# Changing an antibody Fv against a Roseobacteraceae DUF1508 protein

The target, a DUF1508 domain-containing protein: MAWRMIEQHESADGAARVALQTDGSGHYRYVLSTIADDAGWTITETSHLYGWRGPCLNDAKRALQLQGASGVES

The starting Fv: VH: QITLKESGPTLVKPTQTLTLTCTVSGFSLTDYLVNWIRQPPGKALEWLGVIFTDGYTSYNAAFMSRLTITKDNSKNQVVLTMNNMDPVDTATYYCARIYITDFIIAIDYWGQGTLVTVSS VL: DIQMTQSPSSLSASVGDRVTITCKASQDIDKFLAWYQQKPGKAPKLLIYDADSLETGVPDRFSGSGYGTDFTFTISSLQPEDIATYFCQQNFELPFTFGQGTKLEIK

Computed backbone of the complex, before any changes:
Amino acid sequence: MAWRMIEQHESADGAARVALQTDGSGHYRYVLSTIADDAGWTITETSHLYGWRGPCLNDAKRALQLQGASGVES
Amino acid sequence: QITLKESGPTLVKPTQTLTLTCTVSGFSLTDYLVNWIRQPPGKALEWLGVIFTDGYTSYNAAFMSRLTITKDNSKNQVVLTMNNMDPVDTATYYCARIYITDFIIAIDYWGQGTLVTVSS
Amino acid sequence: DIQMTQSPSSLSASVGDRVTITCKASQDIDKFLAWYQQKPGKAPKLLIYDADSLETGVPDRFSGSGYGTDFTFTISSLQPEDIATYFCQQNFELPFTFGQGTKLEIK
Repeated sequence: MAWRMIEQHESADGAARVALQTDGSGHYRYVLSTIADDAGWTITETSHLYGWRGPCLNDAKRALQLQGASGVES
Repeated sequence: QITLKESGPTLVKPTQTLTLTCTVSGFSLTDYLVNWIRQPPGKALEWLGVIFTDGYTSYNAAFMSRLTITKDNSKNQVVLTMNNMDPVDTATYYCARIYITDFIIAIDYWGQGTLVTVSS
Repeated sequence: DIQMTQSPSSLSASVGDRVTITCKASQDIDKFLAWYQQKPGKAPKLLIYDADSLETGVPDRFSGSGYGTDFTFTISSLQPEDIATYFCQQNFELPFTFGQGTKLEIK
């Protein structure tokens, strides 16, 4: 079983991205990553499993937006 | 040419088990999802369930206690089994392909449907 | 489950008229909405997916719009062959759910 990316979204500042993934066996998840200058992309969140793409995508977009809001405060 | 065709009995008695076979052509069941949908006379379409390319299934909770979907990739067949049929289950039953590529999700090809009447 | 409420349930119009059908979802479904045409005794035919994307081979007099909960389907200039029932369907989550349909007739 391997996870396959089916879409990816980036935050407005380009410092975060979220990958929507499926394993082809009825499971979906999102993986949120952030980039640091000398570390490259680092996974900061792997979601729970979803049974369909829509709810996973909605939560992935929300997670991405919340990550951008955190970065704005600093 | 992409086709799906439902076959099986058109008349069942209450409490009997319905078995419908969807035979597909023009695509592989290892590449596409197939779902079953029914339409009671004069009413909206009702989604029953889907079988994924690897055989994983997801069912509508309203039917899941009496519904089973299986497939045989080499025979190009998807099989619907529904136990304990009731007159309210009278409907036209469709099998249909779900197309998912990149970010597209659509039911792009439907079988012609088969009317199943449940009466005593 | 997501409820899809379609309006009107029936519609009578003349050839050449602009026809508009609406569909409302009981929750935000993003763009994950499709429109189907079903002629009597026939299987549904996909016209529009992703709310506004026209399926291959579908005439461009058909269009869709909307996002979130409120969606619109339009026939810009009604043709005699457009007599059918039209319905929306959400594919945001399982189970898929369908509008009850709009029966379109020519005056």

The site centred on target Trp52, a loop residue just before a helix carrying Arg53, Gly54, Pro55, Leu57 and Asn58. Nearby lay the Gly24–His27 loop and strand residues Arg4, Ile6, Thr22 and Tyr28.

HC and LC mark the antibody's heavy and light chains, each numbered sequentially. Every mutant was built on the current lead and compared with it. All structures and binding outcomes were computed, not measured.

## HC Phe103Met + LC Phe92Arg

This pair was predicted to weaken binding greatly. LC Phe92 in CDR-L3 had rested against target Gly54, Pro55 and Asn58, with a backbone hydrogen bond to Gly54. HC Phe103 in CDR-H3 had grazed target Ile6, Glu7 and Arg53. The mutant could not be placed reliably, and neither change could be blamed individually.

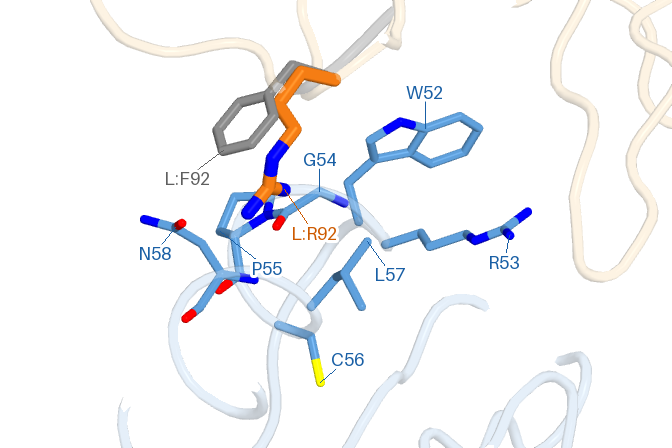
LC Phe92Arg overlaid on the earlier pose beside target Trp52–Asn58, with the old side chain gray, the new one orange and the target blue. Each close-up shows one of several predicted models, with close polar atoms joined by dashes; the text goes by what most predictions agree on, which may be fewer bonds.

## HC Tyr56Arg

HC Tyr56Arg was a predicted improvement and became the current lead. The CDR-H2 tyrosine had leaned on target Gly26, whereas arginine brushed Ser25, Gly26 and His27. LC Phe92 lost its contact with target Pro55. These light contacts explained little, though arginine's long reach and hydrogen-bond donors could suit exposed loop carbonyls.

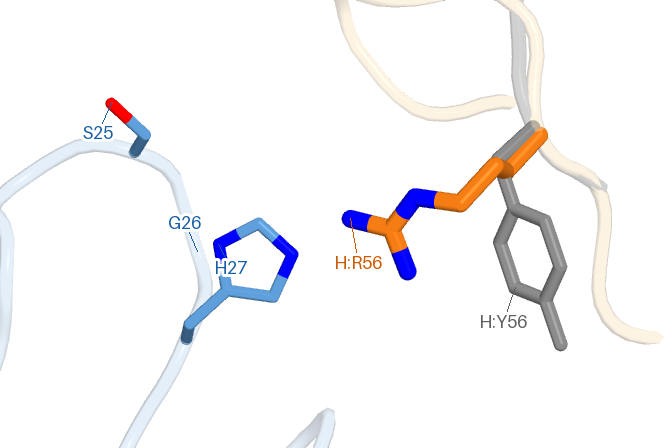
HC Tyr56Arg near target Ser25, Gly26 and His27, with the old binder overlaid on the new pose.

## HC Phe52Tyr

With HC Phe52Tyr, recognition was expected to deteriorate. This CDR-H2 residue traded packing against target Trp52 for a hydrogen bond to the Gly51 backbone, while HC Asp102 gained contact with target Thr22. In this background, the new bond apparently did not repay the lost aromatic packing.

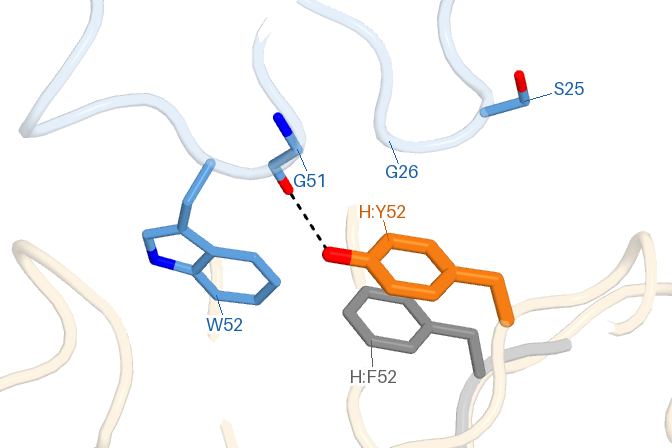
HC Phe52Tyr with target Ser25, Gly26, Gly51 and Trp52.

## HC Ile100Leu

Predicted affinity went up with HC Ile100Leu, and the change was kept. Isoleucine in CDR-H3 had sat against target Trp52, while leucine only skimmed Tyr28. HC Asp102 again picked up target Thr22. The contacts offered no clear explanation, but moving the side-chain branch away from the backbone may have let the loop settle differently.

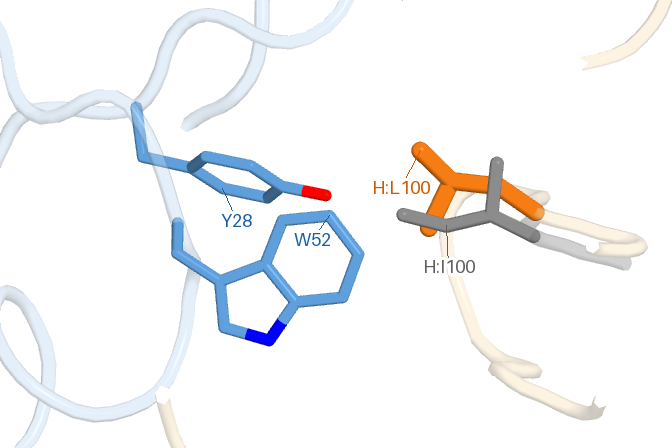
HC Ile100Leu with target Tyr28 and Trp52.

## LC Phe96Leu

Once LC Phe96Leu was in, computed affinity was about the same, so the current lead stood. The smaller CDR-L3 side chain nearly lost touch with target Trp52, but HC Leu33 and HC Leu100 gained contact with that ring, perhaps compensating.

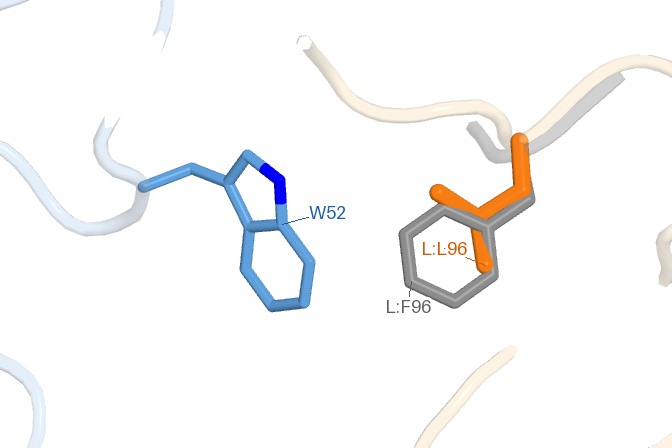
LC Phe96Leu beside target Trp52.

## HC Asp102Arg

HC Asp102Arg weakened predicted binding. The CDR-H3 aspartate had formed a salt bridge with target Arg4 and packed against Ile6 and Thr22. Arginine kept only the backbone hydrogen bond to target Arg53, which also gained a contact from HC Ile105. Replacing a complementary charge with a like one probably caused the loss.

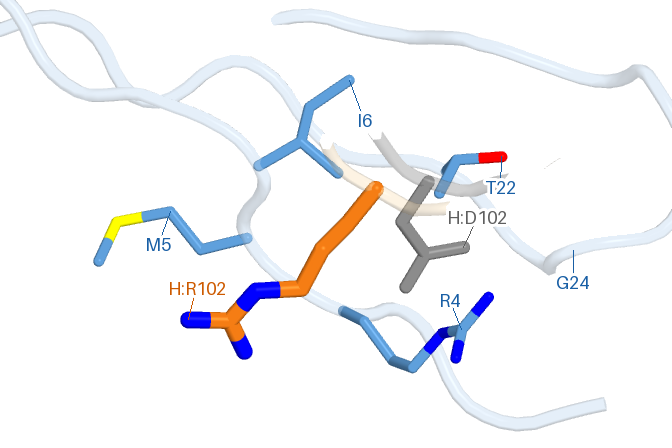
HC Asp102Arg with target Arg4, Ile6 and Thr22.

## HC Arg56Lys + LC Phe96Asn

This pair was a large predicted regression from the current lead. By now, HC Arg56 was modelled hydrogen-bonding to the target Ser25 backbone and lying against His27, whereas lysine merely grazed His27. LC Asn96 gave up most of phenylalanine's contact with target Trp52, and HC Asp102 lost target Thr22. A shorter donor at the loop or a polar group beside the indole could each have hurt.

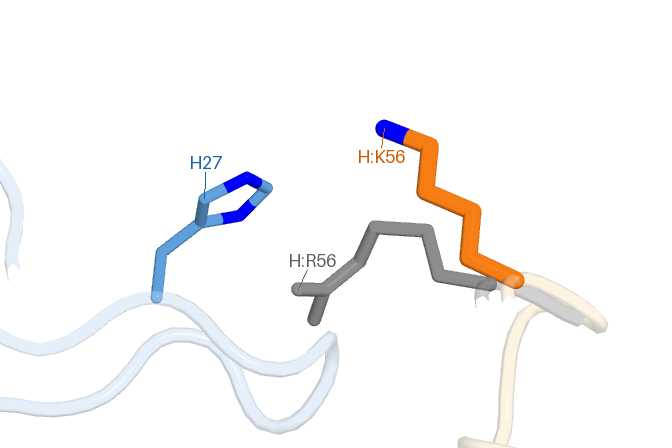
HC Arg56Lys near target His27, with the old binder overlaid on the new pose.

## HC Arg56Gly

Modelled recognition deteriorated with HC Arg56Gly. Removing the side chain removed both the bond to target Ser25 and the packing against His27. Glycine may also have loosened CDR-H2.

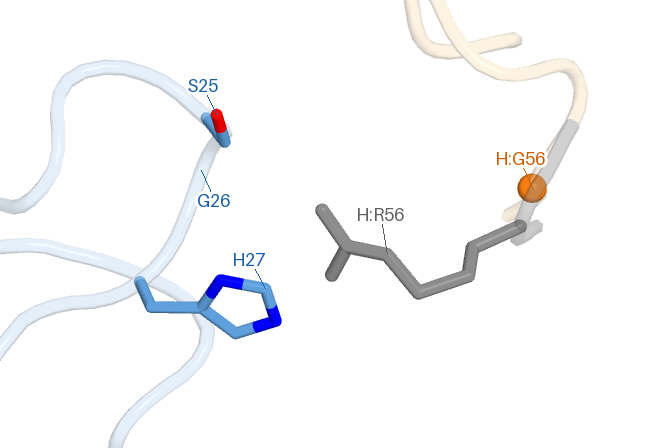
HC Arg56Gly with target Ser25, Gly26 and His27.

## HC Arg56Thr

Predicted affinity for HC Arg56Thr went down. Threonine can donate a hydrogen bond, but it kept neither of arginine's contacts with target Ser25 and His27, presumably being too short. A new backbone bond from LC Phe92 to target Trp52 did not make up the difference.

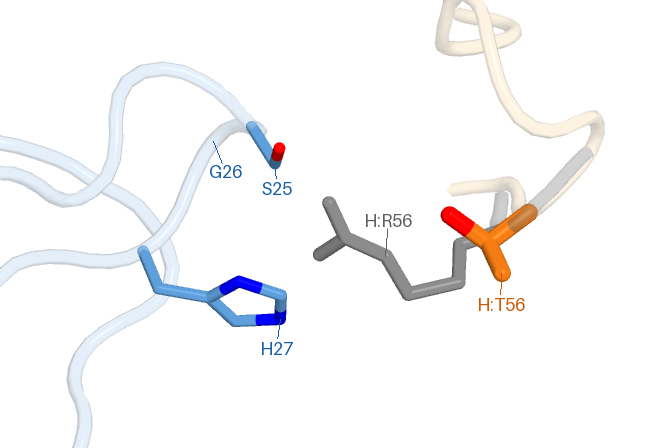
HC Arg56Thr with target Ser25, Gly26 and His27.

## HC Ala106Lys

Once HC Ala106Lys was in, computed affinity was higher, and this mutant became the current lead. Neither residue at this CDR-H3 position contacted the target consistently, so the contacts did not explain the gain. An indirect effect on loop shape was one possibility.

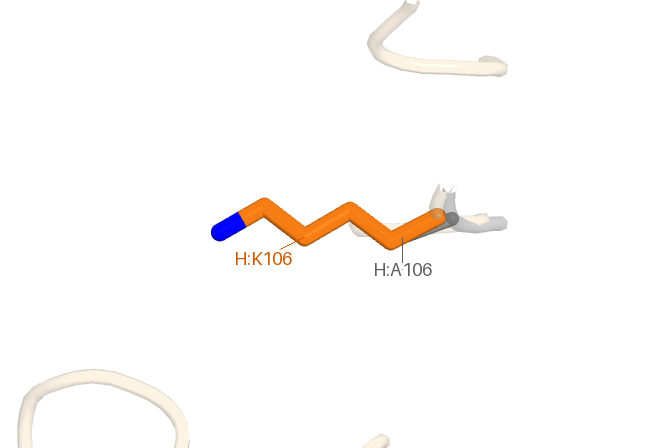
HC Ala106Lys, with no target residue near enough to draw.

## LC Asn91Thr

LC Asn91Thr left predicted binding essentially as it was and was not kept. Both residues made a backbone hydrogen bond from CDR-L3 to target Trp52, an interaction that probably depended little on the side chain.

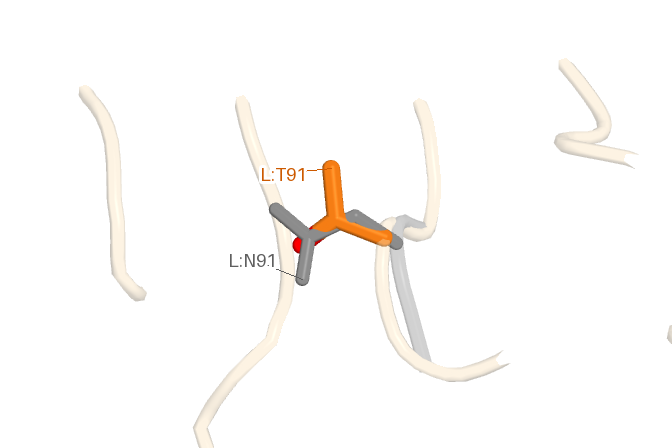
LC Asn91Thr, shown without target residues.

## LC Asp30Thr

LC Asp30Thr brought no real predicted change from the current lead and was also left behind. Aspartate in CDR-L1 had rested on target Leu57, which threonine scarcely reached, suggesting that this contact contributed little.

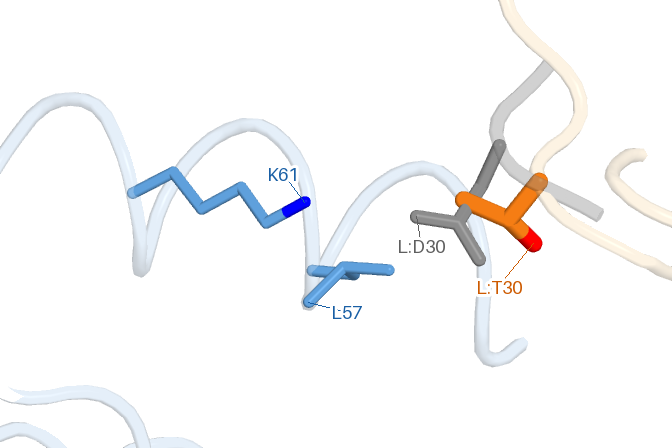
LC Asp30Thr with target Leu57 and Lys61.

## HC Arg56Gln

With HC Arg56Gln, recognition was expected to worsen. The hydrogen bond to the target Ser25 backbone disappeared without a replacement, and HC Asp102 lost target Thr22. A neutral amide seemed a poor substitute for arginine's longer, charged side chain.

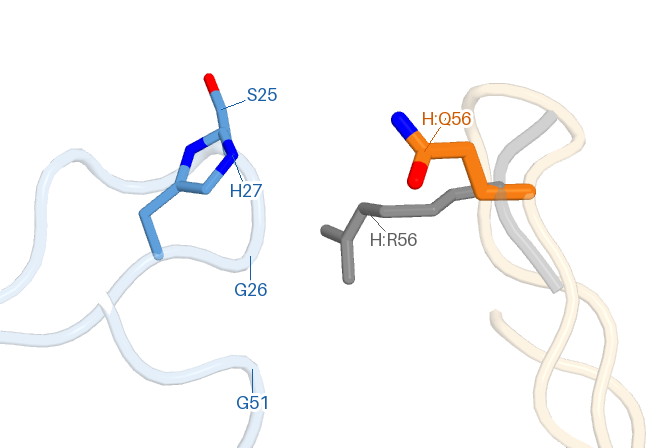
HC Arg56Gln with target Ser25, Gly26, His27 and Gly51.

## HC Phe52Tyr + LC Phe96Leu

Predicted affinity went up for this pair, and both changes were carried forward. This time HC Tyr52 bonded to the target Gly51 backbone while retaining phenylalanine's packing against Trp52 and adding Gly26 and Gly51. LC Leu96 stayed against target Trp52, joined by HC Ile98. HC Leu100 gained target Ser25 and Gly26, although HC Asp102 lost its backbone bond to target Arg53.

Neither change had helped alone on earlier leads. The smaller LC Leu96 may have made room for tyrosine around the indole, but the changes adopted in between could also have contributed.

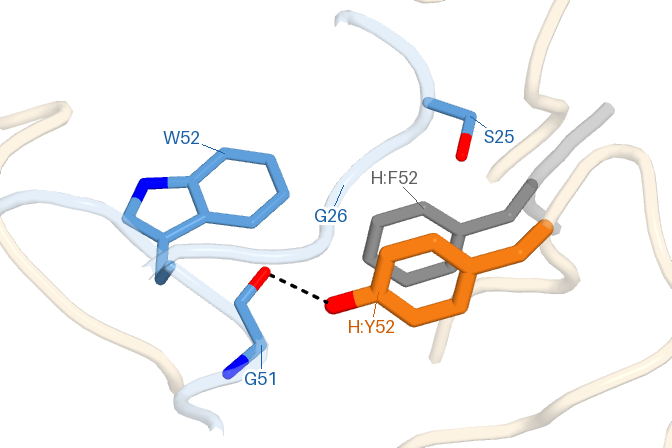
HC Phe52Tyr with target Ser25, Gly26, Gly51 and Trp52.

## HC Leu100Ile

Once isoleucine was restored, computed affinity was much lower. HC Leu100 had spanned target Ser25, Gly26 and Trp52, whereas isoleucine only brushed Gly26 and Tyr28. HC Tyr52 also lost target Trp52, and HC Arg56 lost its backbone bonds to target Ser25 and Gly26. Since the two side chains are isomers, shape probably mattered more than hydrophobicity.

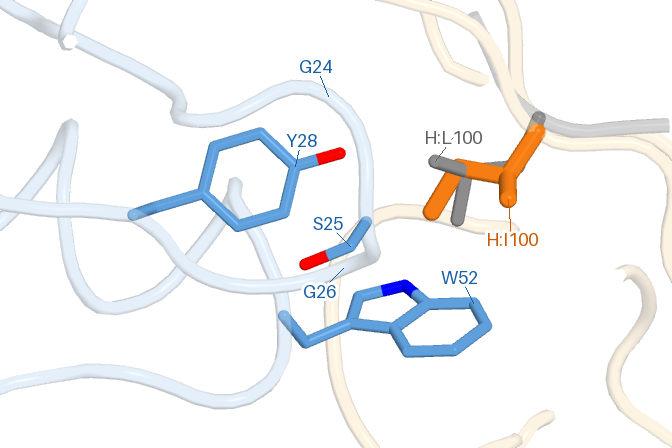
HC Leu100Ile with target Ser25, Gly26, Tyr28 and Trp52.

## HC Ile104Arg

HC Ile104Arg sharply weakened predicted binding. Both side chains only grazed target Arg53, but HC Tyr52 and HC Leu100 came away from target Trp52, and the latter from Ser25 too. A positive charge near target Arg53 may have displaced CDR-H3.

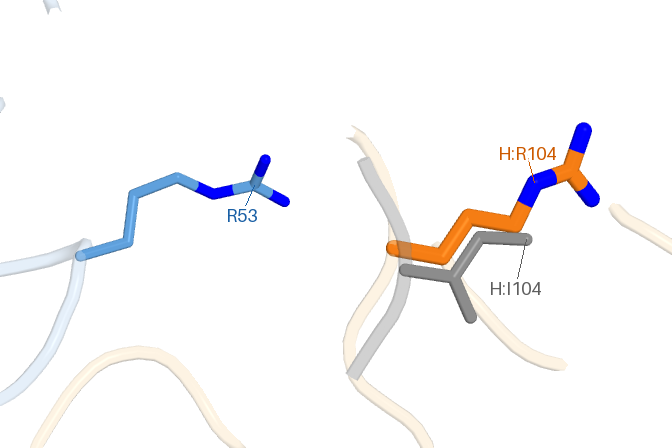
HC Ile104Arg beside target Arg53.

## HC Arg56Tyr

This reversion was a large predicted regression. Arginine had bonded to the target Ser25 and Gly26 backbones and lain against His27, while tyrosine found no lasting contact. HC Tyr52 and HC Leu100 lost target Trp52 as well, suggesting that these interactions supported one another. A salt bridge from LC Asp30 to target Lys61 did not compensate.

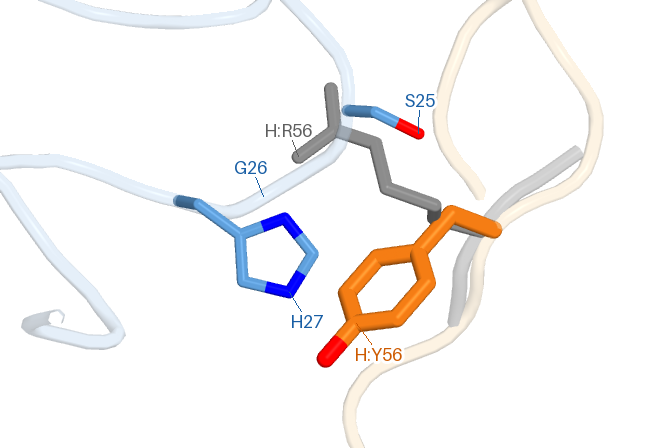
HC Arg56Tyr near target Ser25, Gly26 and His27, with the old binder overlaid on the new pose.

## The resulting Fv and what the target wants

The best design carried HC Phe52Tyr + HC Tyr56Arg + HC Ile100Leu + HC Ala106Lys + LC Phe96Leu. It had a confidently modelled interface and was predicted to bind far better than the starting Fv.

Its sequence: VH: QITLKESGPTLVKPTQTLTLTCTVSGFSLTDYLVNWIRQPPGKALEWLGVIYTDGRTSYNAAFMSRLTITKDNSKNQVVLTMNNMDPVDTATYYCARIYLTDFIIKIDYWGQGTLVTVSS VL: DIQMTQSPSSLSASVGDRVTITCKASQDIDKFLAWYQQKPGKAPKLLIYDADSLETGVPDRFSGSGYGTDFTFTISSLQPEDIATYFCQQNFELPLTFGQGTKLEIK

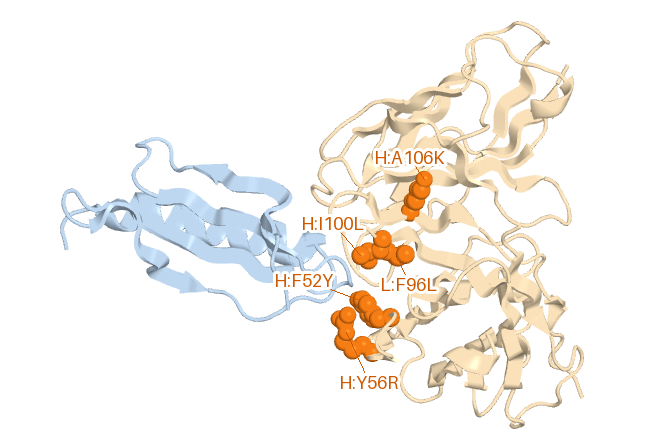
The whole final complex, with the target pale blue, the binder pale orange and the changed side chains as orange spheres.

The predictions favored a hydrophobic enclosure for target Trp52, built from HC Tyr52, HC Ile98, HC Leu100, HC Ile105, LC Leu94 and LC Leu96. Leucine was preferred to isoleucine at HC 100, and HC Tyr52 helped only in the mutant that also carried LC Leu96. At the target's Ser25–His27 loop, they favored the long hydrogen-bond donor HC Arg56.

Acidic residues met the target's arginines, with HC Asp102 at Arg4 and the untested LC Asp50 at Arg53. Backbone bonds tied LC Asn91 and LC Phe92 to target Trp52 and Gly54. HC Lys106 was favored for unclear reasons, and LC 30 and LC 91 tolerated threonine.

The predictions argued against arginine at HC 102 or HC 104, and against glycine, threonine, glutamine or tyrosine at HC 56. They also disfavored HC Phe103Met + LC Phe92Arg and HC Arg56Lys + LC Phe96Asn, though those changes were tested only as pairs.